A lone tyrosine sits among aspartates and glutamates at this site on a class 2 adenylate cyclase from Actinomycetes. Next to it lies a stretch of small residues, and an acidic helix supplies another part of the surface. The binder is a helical miniprotein of 63 residues.

Target sequence: MRIEAELKARLRDPDLVRETLDHQATSATSIYRDTYYDCSDGSLTAIGRELRVRTVTSNEGRRVLLTHKSPMVDEASHSKPEDETEVADAEAIDTILRSLGYNPYISFEKHCVNWQFRARGRAMLATMVTVPELDGTFLEIETIVDSLDQLPAALEAVRLQMYDLGITEDDLSTMDYTEAVTEHRDHHQATSS

Starting binder: QNFPPEVQRLYLRYKRRAGDPAFKARIRELRDKQKRGELTPEEIEELRGALMVRREYLARGQQ

This is the structural model for those sequences.
Amino acid sequence: MRIEAELKARLRDPDLVRETLDHQATSATSIYRDTYYDCSDGSLTAIGRELRVRTVTSNEGRRVLLTHKSPMVDEASHSKPEDETEVADAEAIDTILRSLGYNPYISFEKHCVNWQFRARGRAMLATMVTVPELDGTFLEIETIVDSLDQLPAALEAVRLQMYDLGITEDDLSTMDYTEAVTEHRDHHQATSS
Amino acid sequence: QNFPPEVQRLYLRYKRRAGDPAFKARIRELRDKQKRGELTPEEIEELRGALMVRREYLARGQQ
Repeated sequence: MRIEAELKARLRDPDLVRETLDHQATSATSIYRDTYYDCSDGSLTAIGRELRVRTVTSNEGRRVLLTHKSPMVDEASHSKPEDETEVADAEAIDTILRSLGYNPYISFEKHCVNWQFRARGRAMLATMVTVPELDGTFLEIETIVDSLDQLPAALEAVRLQMYDLGITEDDLSTMDYTEAVTEHRDHHQATSS
Repeated sequence: QNFPPEVQRLYLRYKRRAGDPAFKARIRELRDKQKRGELTPEEIEELRGALMVRREYLARGQQ
């Protein structure tokens, strides 16, 4: 079982956090194009599952990732089991999913800066995220565990790492990007019509 | 379309009014309950029908 022990925070001072992370690890900048798929009746979302094709564009080229996230296993952190693999052809995977009855329902970009580092005996990934359509800058820190009994210690390590960056408990967020983008576009549609 | 009767009534009720604030508020309420692990089986089916209506509405607005 692969579980992301992840916390997310809305940053009060993104420049300071970026500067701090840059002192401890090399950053990588990329643009994610995320497309989420579901049956027309919303059956995946209704049971808390996510199916995503992500195109990652960077100075090293493009990668395409197929990701399935299972329902949350930790209510407080919103941690989800994740299965992810690289695929060679974005158009082919889109066709396969559509042929199986899964259609895109939302797509948007994330502008990301990643840092990979070791801390507290764990491999960690920090990702600073902006979404052009949304306000705010977010930081996600994650480490991977193999089982539910490992999750509390992993989440505590991630929380402490957040605190080392000056992030407080009040900064922690459970914001869902797909819901936020949906609401933004709905508001824009209502004001433009 | 083979929805449970409750979901079908929601779909028909809101199909023409998918932009209704009350409809959107109910979807948000159901998603919040899902995040807390509090959805009943009936609420899962309600969310399914509501998402179908909502996503069709949003897709039309983007074309």

All structures and binding outcomes here are computed, not measured. Each candidate is made from, and compared with, the working design, which is the best-ranked binder up to that point. Mutations are always in the binder.

## Candidate 1: G37K

Would you expect G37K to destabilise the complex?

No, its predicted stability stays about the same. The binder's loop residue G37 has no lasting contact with the target, whereas lysine hydrogen-bonds to the backbone of target M72. Salt bridges also shift: binder K35 loses its bridge to target E179, and binder R54 switches from target D186 to E179. The gains and losses may cancel, and the mutation is not kept.

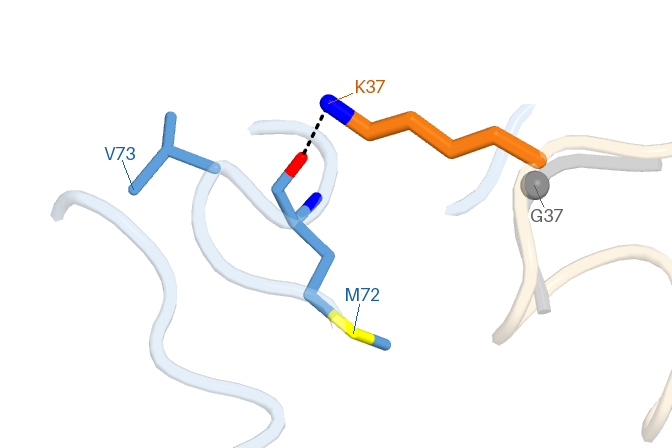
G37K beside target M72 and V73, with the old side chain in gray, the new one in orange and target residues in blue. Each close-up shows one of several predicted models, with close polar atoms joined by dashes; the text follows the consensus of the predictions, so the two can differ.

## Candidate 2: R55S

What does R55S do to the interaction with the target?

It is predicted to loosen it. From the binder's third helix, R55 forms a salt bridge with target D38, hydrogen-bonds to T45 and lies against Y105. The serine variant cannot be placed reliably, so its contacts are unknown, but a short, uncharged side chain is unlikely to do those jobs. R55 stays.

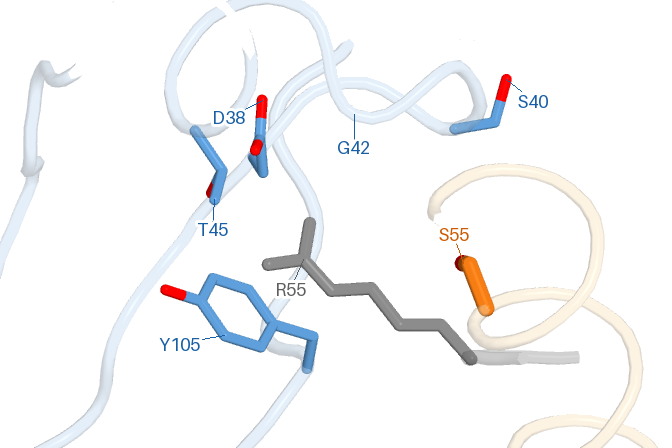
R55S with target D38, S40, G42, T45 and Y105.

## Candidate 3: R16N

Briefly, how does R16N affect binding?

It improves predicted binding, and the mutation enters the working design. Position 16 lies in a binder loop, where neither arginine nor asparagine keeps in touch with the target. The contacts do not explain the gain.

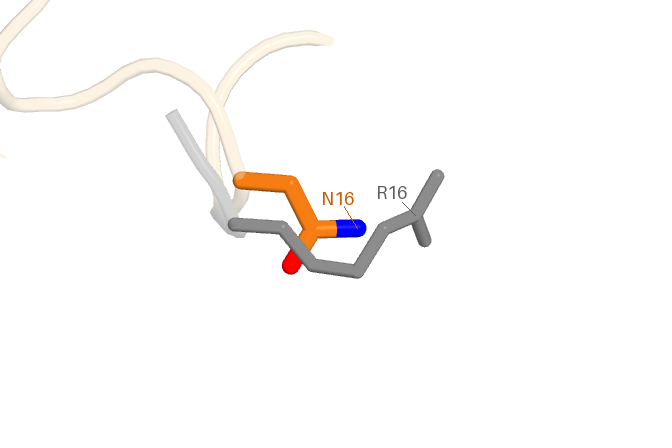
R16N, with no target residue near enough to be drawn.

## Candidate 4: M52A

What happens to binding if we go with M52A?

It is roughly unchanged in the prediction. Methionine, on the binder's third helix, rests against target loop residues S40 and D41, and alanine still reaches D41. The longer side chain seems to add little, but with nothing gained, the working design keeps M52.

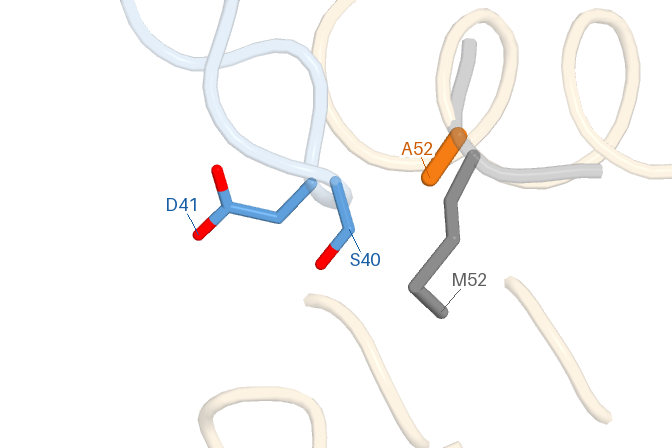
M52A next to target S40 and D41.

## Candidate 5: L47Y

Should L47Y go into the working design?

Yes, it boosts predicted binding greatly and is carried forward. Leucine on the binder's third helix touches only target A46, while tyrosine covers T45 as well. A broad ring plausibly suits these small helical residues. Elsewhere, binder R31 gains a salt bridge to target E183, and binder Q34 loses its hydrogen bonds to the backbone of target T45 and A46, so ring packing may be only part of the reason.

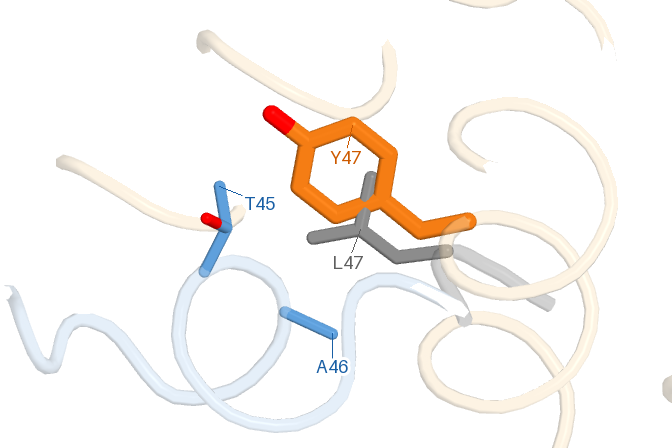
L47Y with target T45 and A46.

## Candidate 6: K24F+G61S

Would you expect K24F+G61S to destabilise the complex?

Yes, the modelled complex is far less stable, and both mutations are dropped. K24, on the binder's second helix, forms a salt bridge with target D186. Phenylalanine still touches that aspartate but offers it no charge. Near the end of the third helix, S61 meets target Q189, which glycine only grazed. Binder F3 also shifts from target D41 to S40, binder V7 picks up D41, and binder R48 leaves target S43. The lost salt bridge is a likely cause, though neither mutation is tested alone.

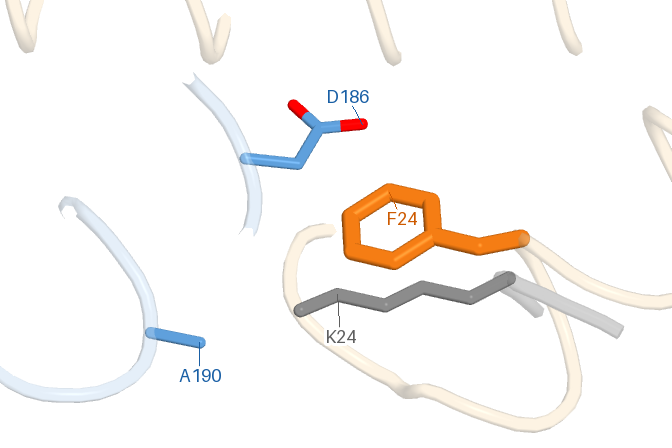
K24F with target D186 and A190.

## Candidate 7: R54Q

What does R54Q do to the interaction?

It tightens the predicted interaction and is kept. In the working design, R54 on the third helix leans on target T182, whereas glutamine hardly reaches it. Reduced contact does not account for the gain. One possibility is that removing a positive charge eases repulsion on a binder face crowded with arginines.

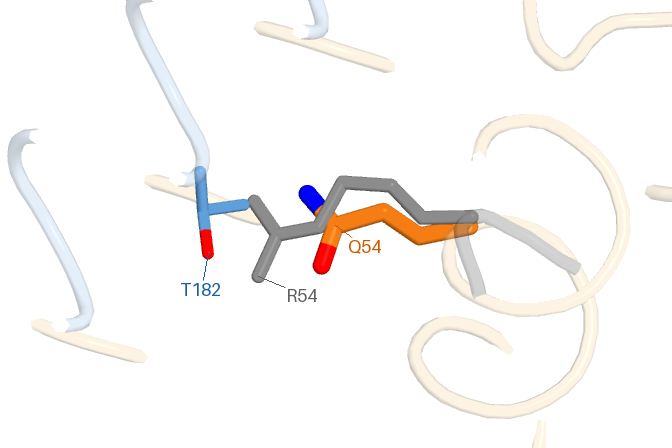
R54Q beside target T182.

## Candidate 8: R36V

In short, what does R36V mean for binding?

No real effect is predicted. R36, on the binder's second helix, only brushes target loop residue E75, and valine sits more closely against it. A nonpolar side chain probably gains little from touching a glutamate. The working design retains R36.

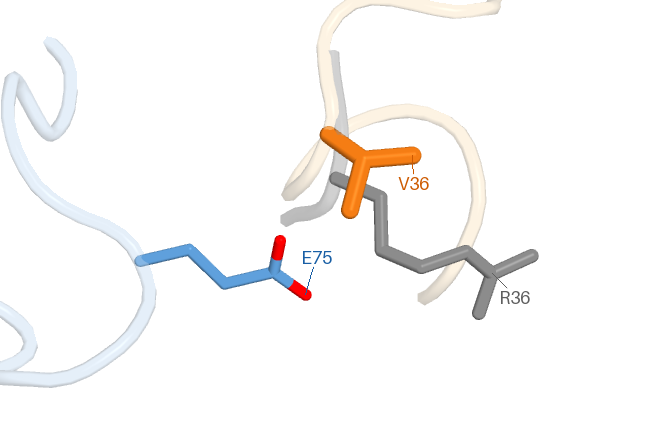
R36V near target E75.

## Candidate 9: L10F+M52A

What happens to binding with L10F+M52A?

It is predicted to improve, and both mutations are carried forward. Position 10, on the binder's first helix, has no steady target contact as either leucine or phenylalanine. At position 52, methionine's packing against target D41 gives way to a glancing touch on S40 and D41. M52A alone was neutral in an earlier working design, which points to L10F or to the combination, but the contacts reveal no mechanism.

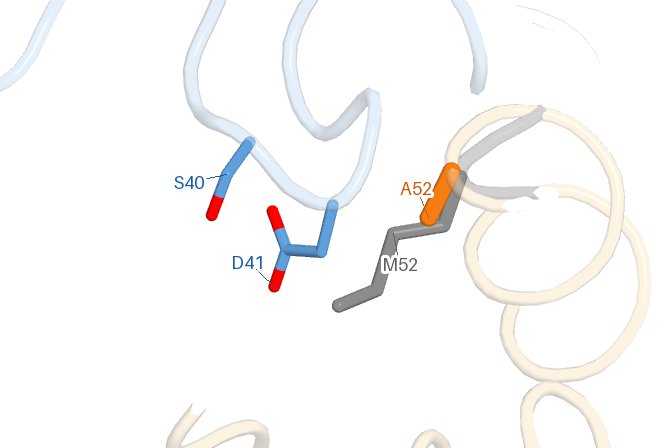
M52A with target S40 and D41.

## Candidate 10: R31K+L51N

Should R31K+L51N be carried forward?

No, the pair severely undermines predicted binding. On the binder's second helix, K31 preserves arginine's salt bridges to target E179 and E183. On the third, L51 fits against target G42 and T45, while asparagine merely skims them and A46. Glycine leaves the target backbone exposed, and leucine probably covers it better than a polar amide can. That makes L51N the stronger suspect, although no candidate isolates it.

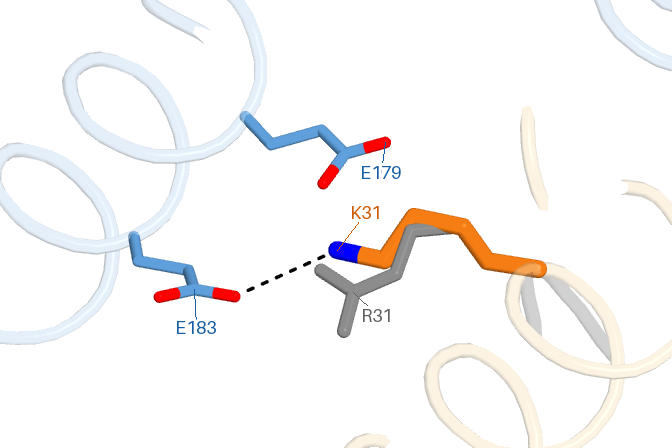
R31K with target E179 and E183.

## Candidate 11: L58T

Would you expect L58T to destabilise the complex?

Yes, the complex is predicted to be less stable. L58, on the binder's third helix, lies against R185 and D186 of the target's acidic helix. Threonine loses that contact and only grazes target Q189, while binder K24 stops packing against D186. The shorter side chain seems unable to span the gap, so L58 stays.

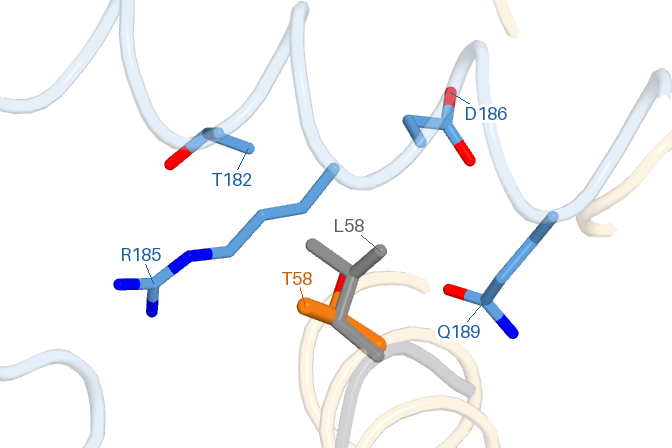
L58T with target T182, R185, D186 and Q189.

## Candidate 12: L58Y

What does L58Y do to the interaction?

It loosens the modelled interaction and is set aside. Tyrosine keeps contact with target D186 but trades R185 for T182, and binder R28 loses its salt bridge to target E183. With both a smaller and a larger replacement faring worse, the position appears to prefer leucine's shape, or perhaps its wholly nonpolar character.

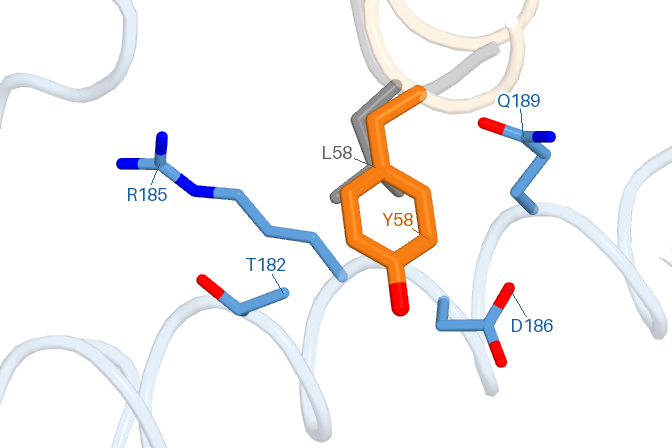
L58Y beside target T182, R185, D186 and Q189.

## Candidate 13: R55K

Briefly, how does R55K affect binding?

It sharply impairs predicted binding. Lysine still touches target Y105, and it finds S40 and the backbone of C39, but the salt bridge to D38 and the hydrogen bond to T45 are gone. Binder R28 also loses its bridge to target E183, while binder A52 settles against target D41. Together with the serine result, this suggests a need for arginine's long reach and branched guanidinium group, which can engage several partners at once. R55 is retained.

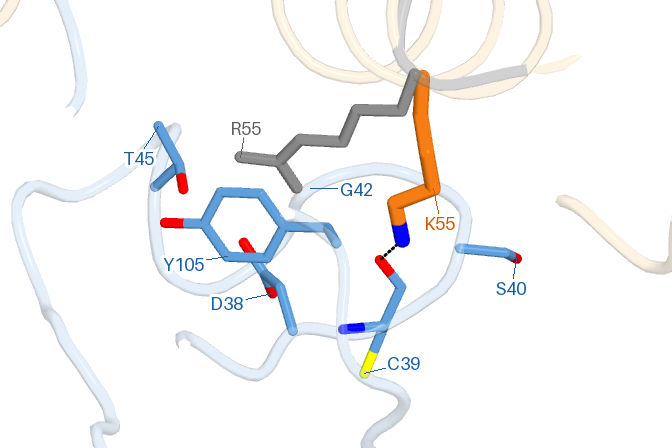
R55K with target D38, C39, S40, G42, T45 and Y105.

## Candidate 14: Y47Q

What happens to binding if we go with Y47Q?

Predicted binding gets much weaker, so Y47 stays. Glutamine touches target A46 but not T45, just as leucine did. Binder Q34 regains its hydrogen bonds to the backbone of those residues, without making up the loss. Tyrosine outranks both an aliphatic and a polar alternative, which supports the idea that its ring matters.

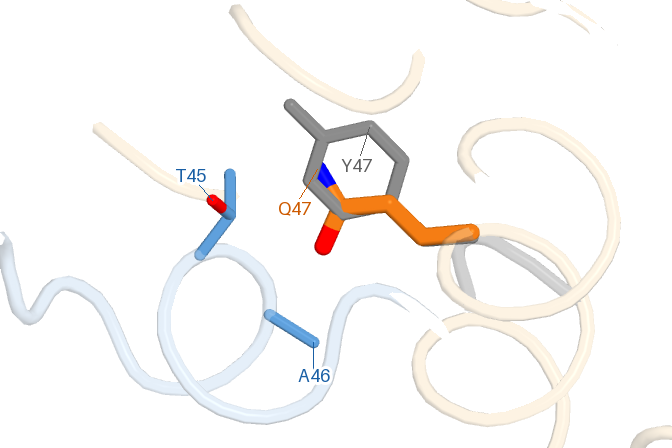
Y47Q next to target T45 and A46.

## Candidate 15: D32E

Should D32E go into the working design?

It is optional, since predicted binding is about the same, and it is left out. D32 on the binder's second helix makes no regular target contact. The longer glutamate brings its negative charge close to target E179. Any repulsion seems small, perhaps because the side chain can move away.

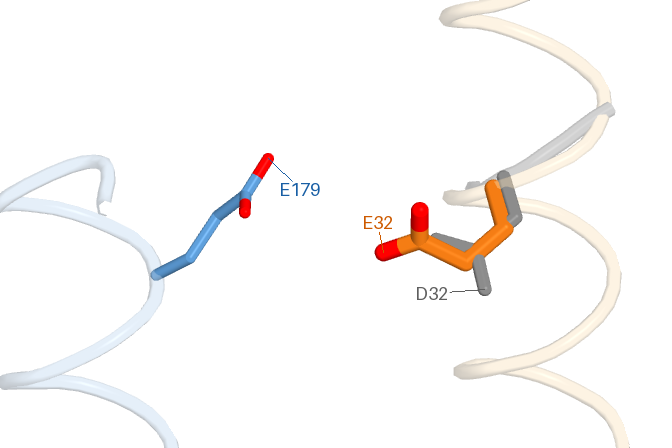
D32E near target E179.

## Candidate 16: R28K

Would you expect R28K to destabilise the complex?

No, computed stability is much the same, and R28 remains. This arginine on the binder's second helix forms a salt bridge with target E183, which lysine scarcely touches. The bridge therefore looks dispensable, and its loss is probably not the main reason that L58Y and R55K fare poorly.

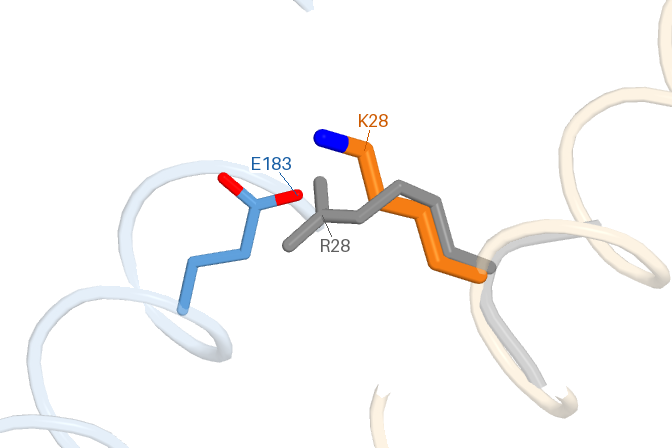
R28K beside target E183.

## Candidate 17: L12E

What does L12E do to the interaction?

Nothing notable: the predicted interaction holds. Position 12, on the binder's first helix, has no persistent target contact with either side chain, which may be why an added negative charge is tolerated despite the acidic site. The mutation is not adopted.

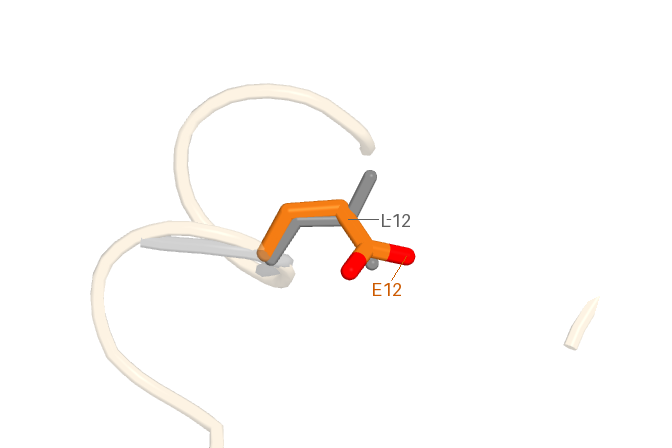
L12E, with no target residue close enough to appear.

## Candidate 18: Q34F+K35Q

In short, what does Q34F+K35Q mean for binding?

It greatly impairs predicted binding, and neither mutation is kept. Both lie on the binder's second helix. F34 presses against target A46, I47 and G48, which glutamine only brushed, and Q35 replaces a salt bridge to target E179 with a hydrogen bond. Binder Y47 loses contact with target A46, and binder L51 with target G42.

New hydrogen bonds do not compensate: binder K24 and R48 reach the backbone of target D186 and D41 respectively, and binder Q62 reaches target R185. The phenylalanine may crowd the central packing, or the lost charge may be costly, but the two effects cannot be separated here.

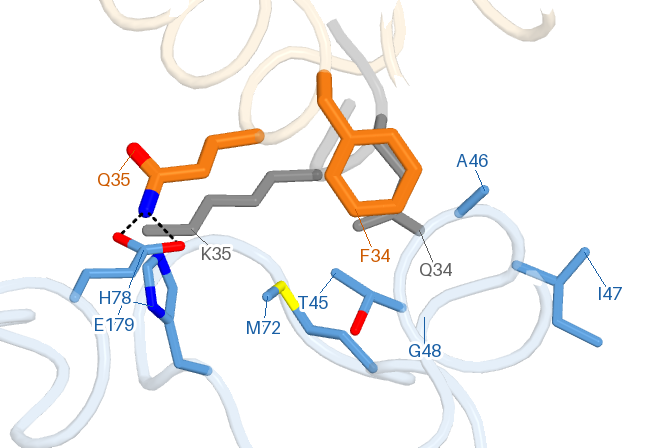
Q34F+K35Q with target T45, A46, I47, G48, M72, H78 and E179.

## The best design and what the target wants

The best design overall is candidate 9, which carries L10F+R16N+L47Y+M52A+R54Q and is predicted to bind far better than the start, with a confidently modelled interface.

Final binder: QNFPPEVQRFYLRYKNRAGDPAFKARIRELRDKQKRGELTPEEIEEYRGALAVQREYLARGQQ

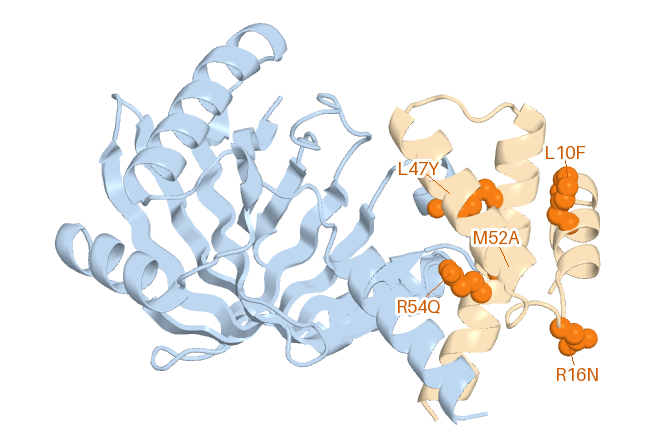
The whole final complex, with the target in pale blue, the binder in pale orange and side chains that differ from the start as orange spheres.

The predictions favor an interface built on the binder's third helix. Position 55 calls for arginine, which engages target D38, T45 and Y105 together. Position 47 does best with a tyrosine ring across target T45 and A46. Leucine suits position 58, against target R185 and D186, and probably position 51, over target G42 and T45.

Around this core, the predictions favor positive side chains facing the target's acids: binder K24 with target D186, binder R31 with target E179 and E183, binder K35 with target E179, and binder R48 with target D41. Support for K24 and K35 comes only from paired mutations, R31 is never made neutral, and R48 is never varied. More positive charge is not always better, since neutral amides are preferred at binder positions 16 and 54.

The changes to avoid are serine or even lysine at binder position 55, loss of the ring at 47, and threonine or tyrosine at 58. Less certainly, the predictions also disfavor a polar residue at 51, extra bulk at 34, and removal of the charge at 24 or 35.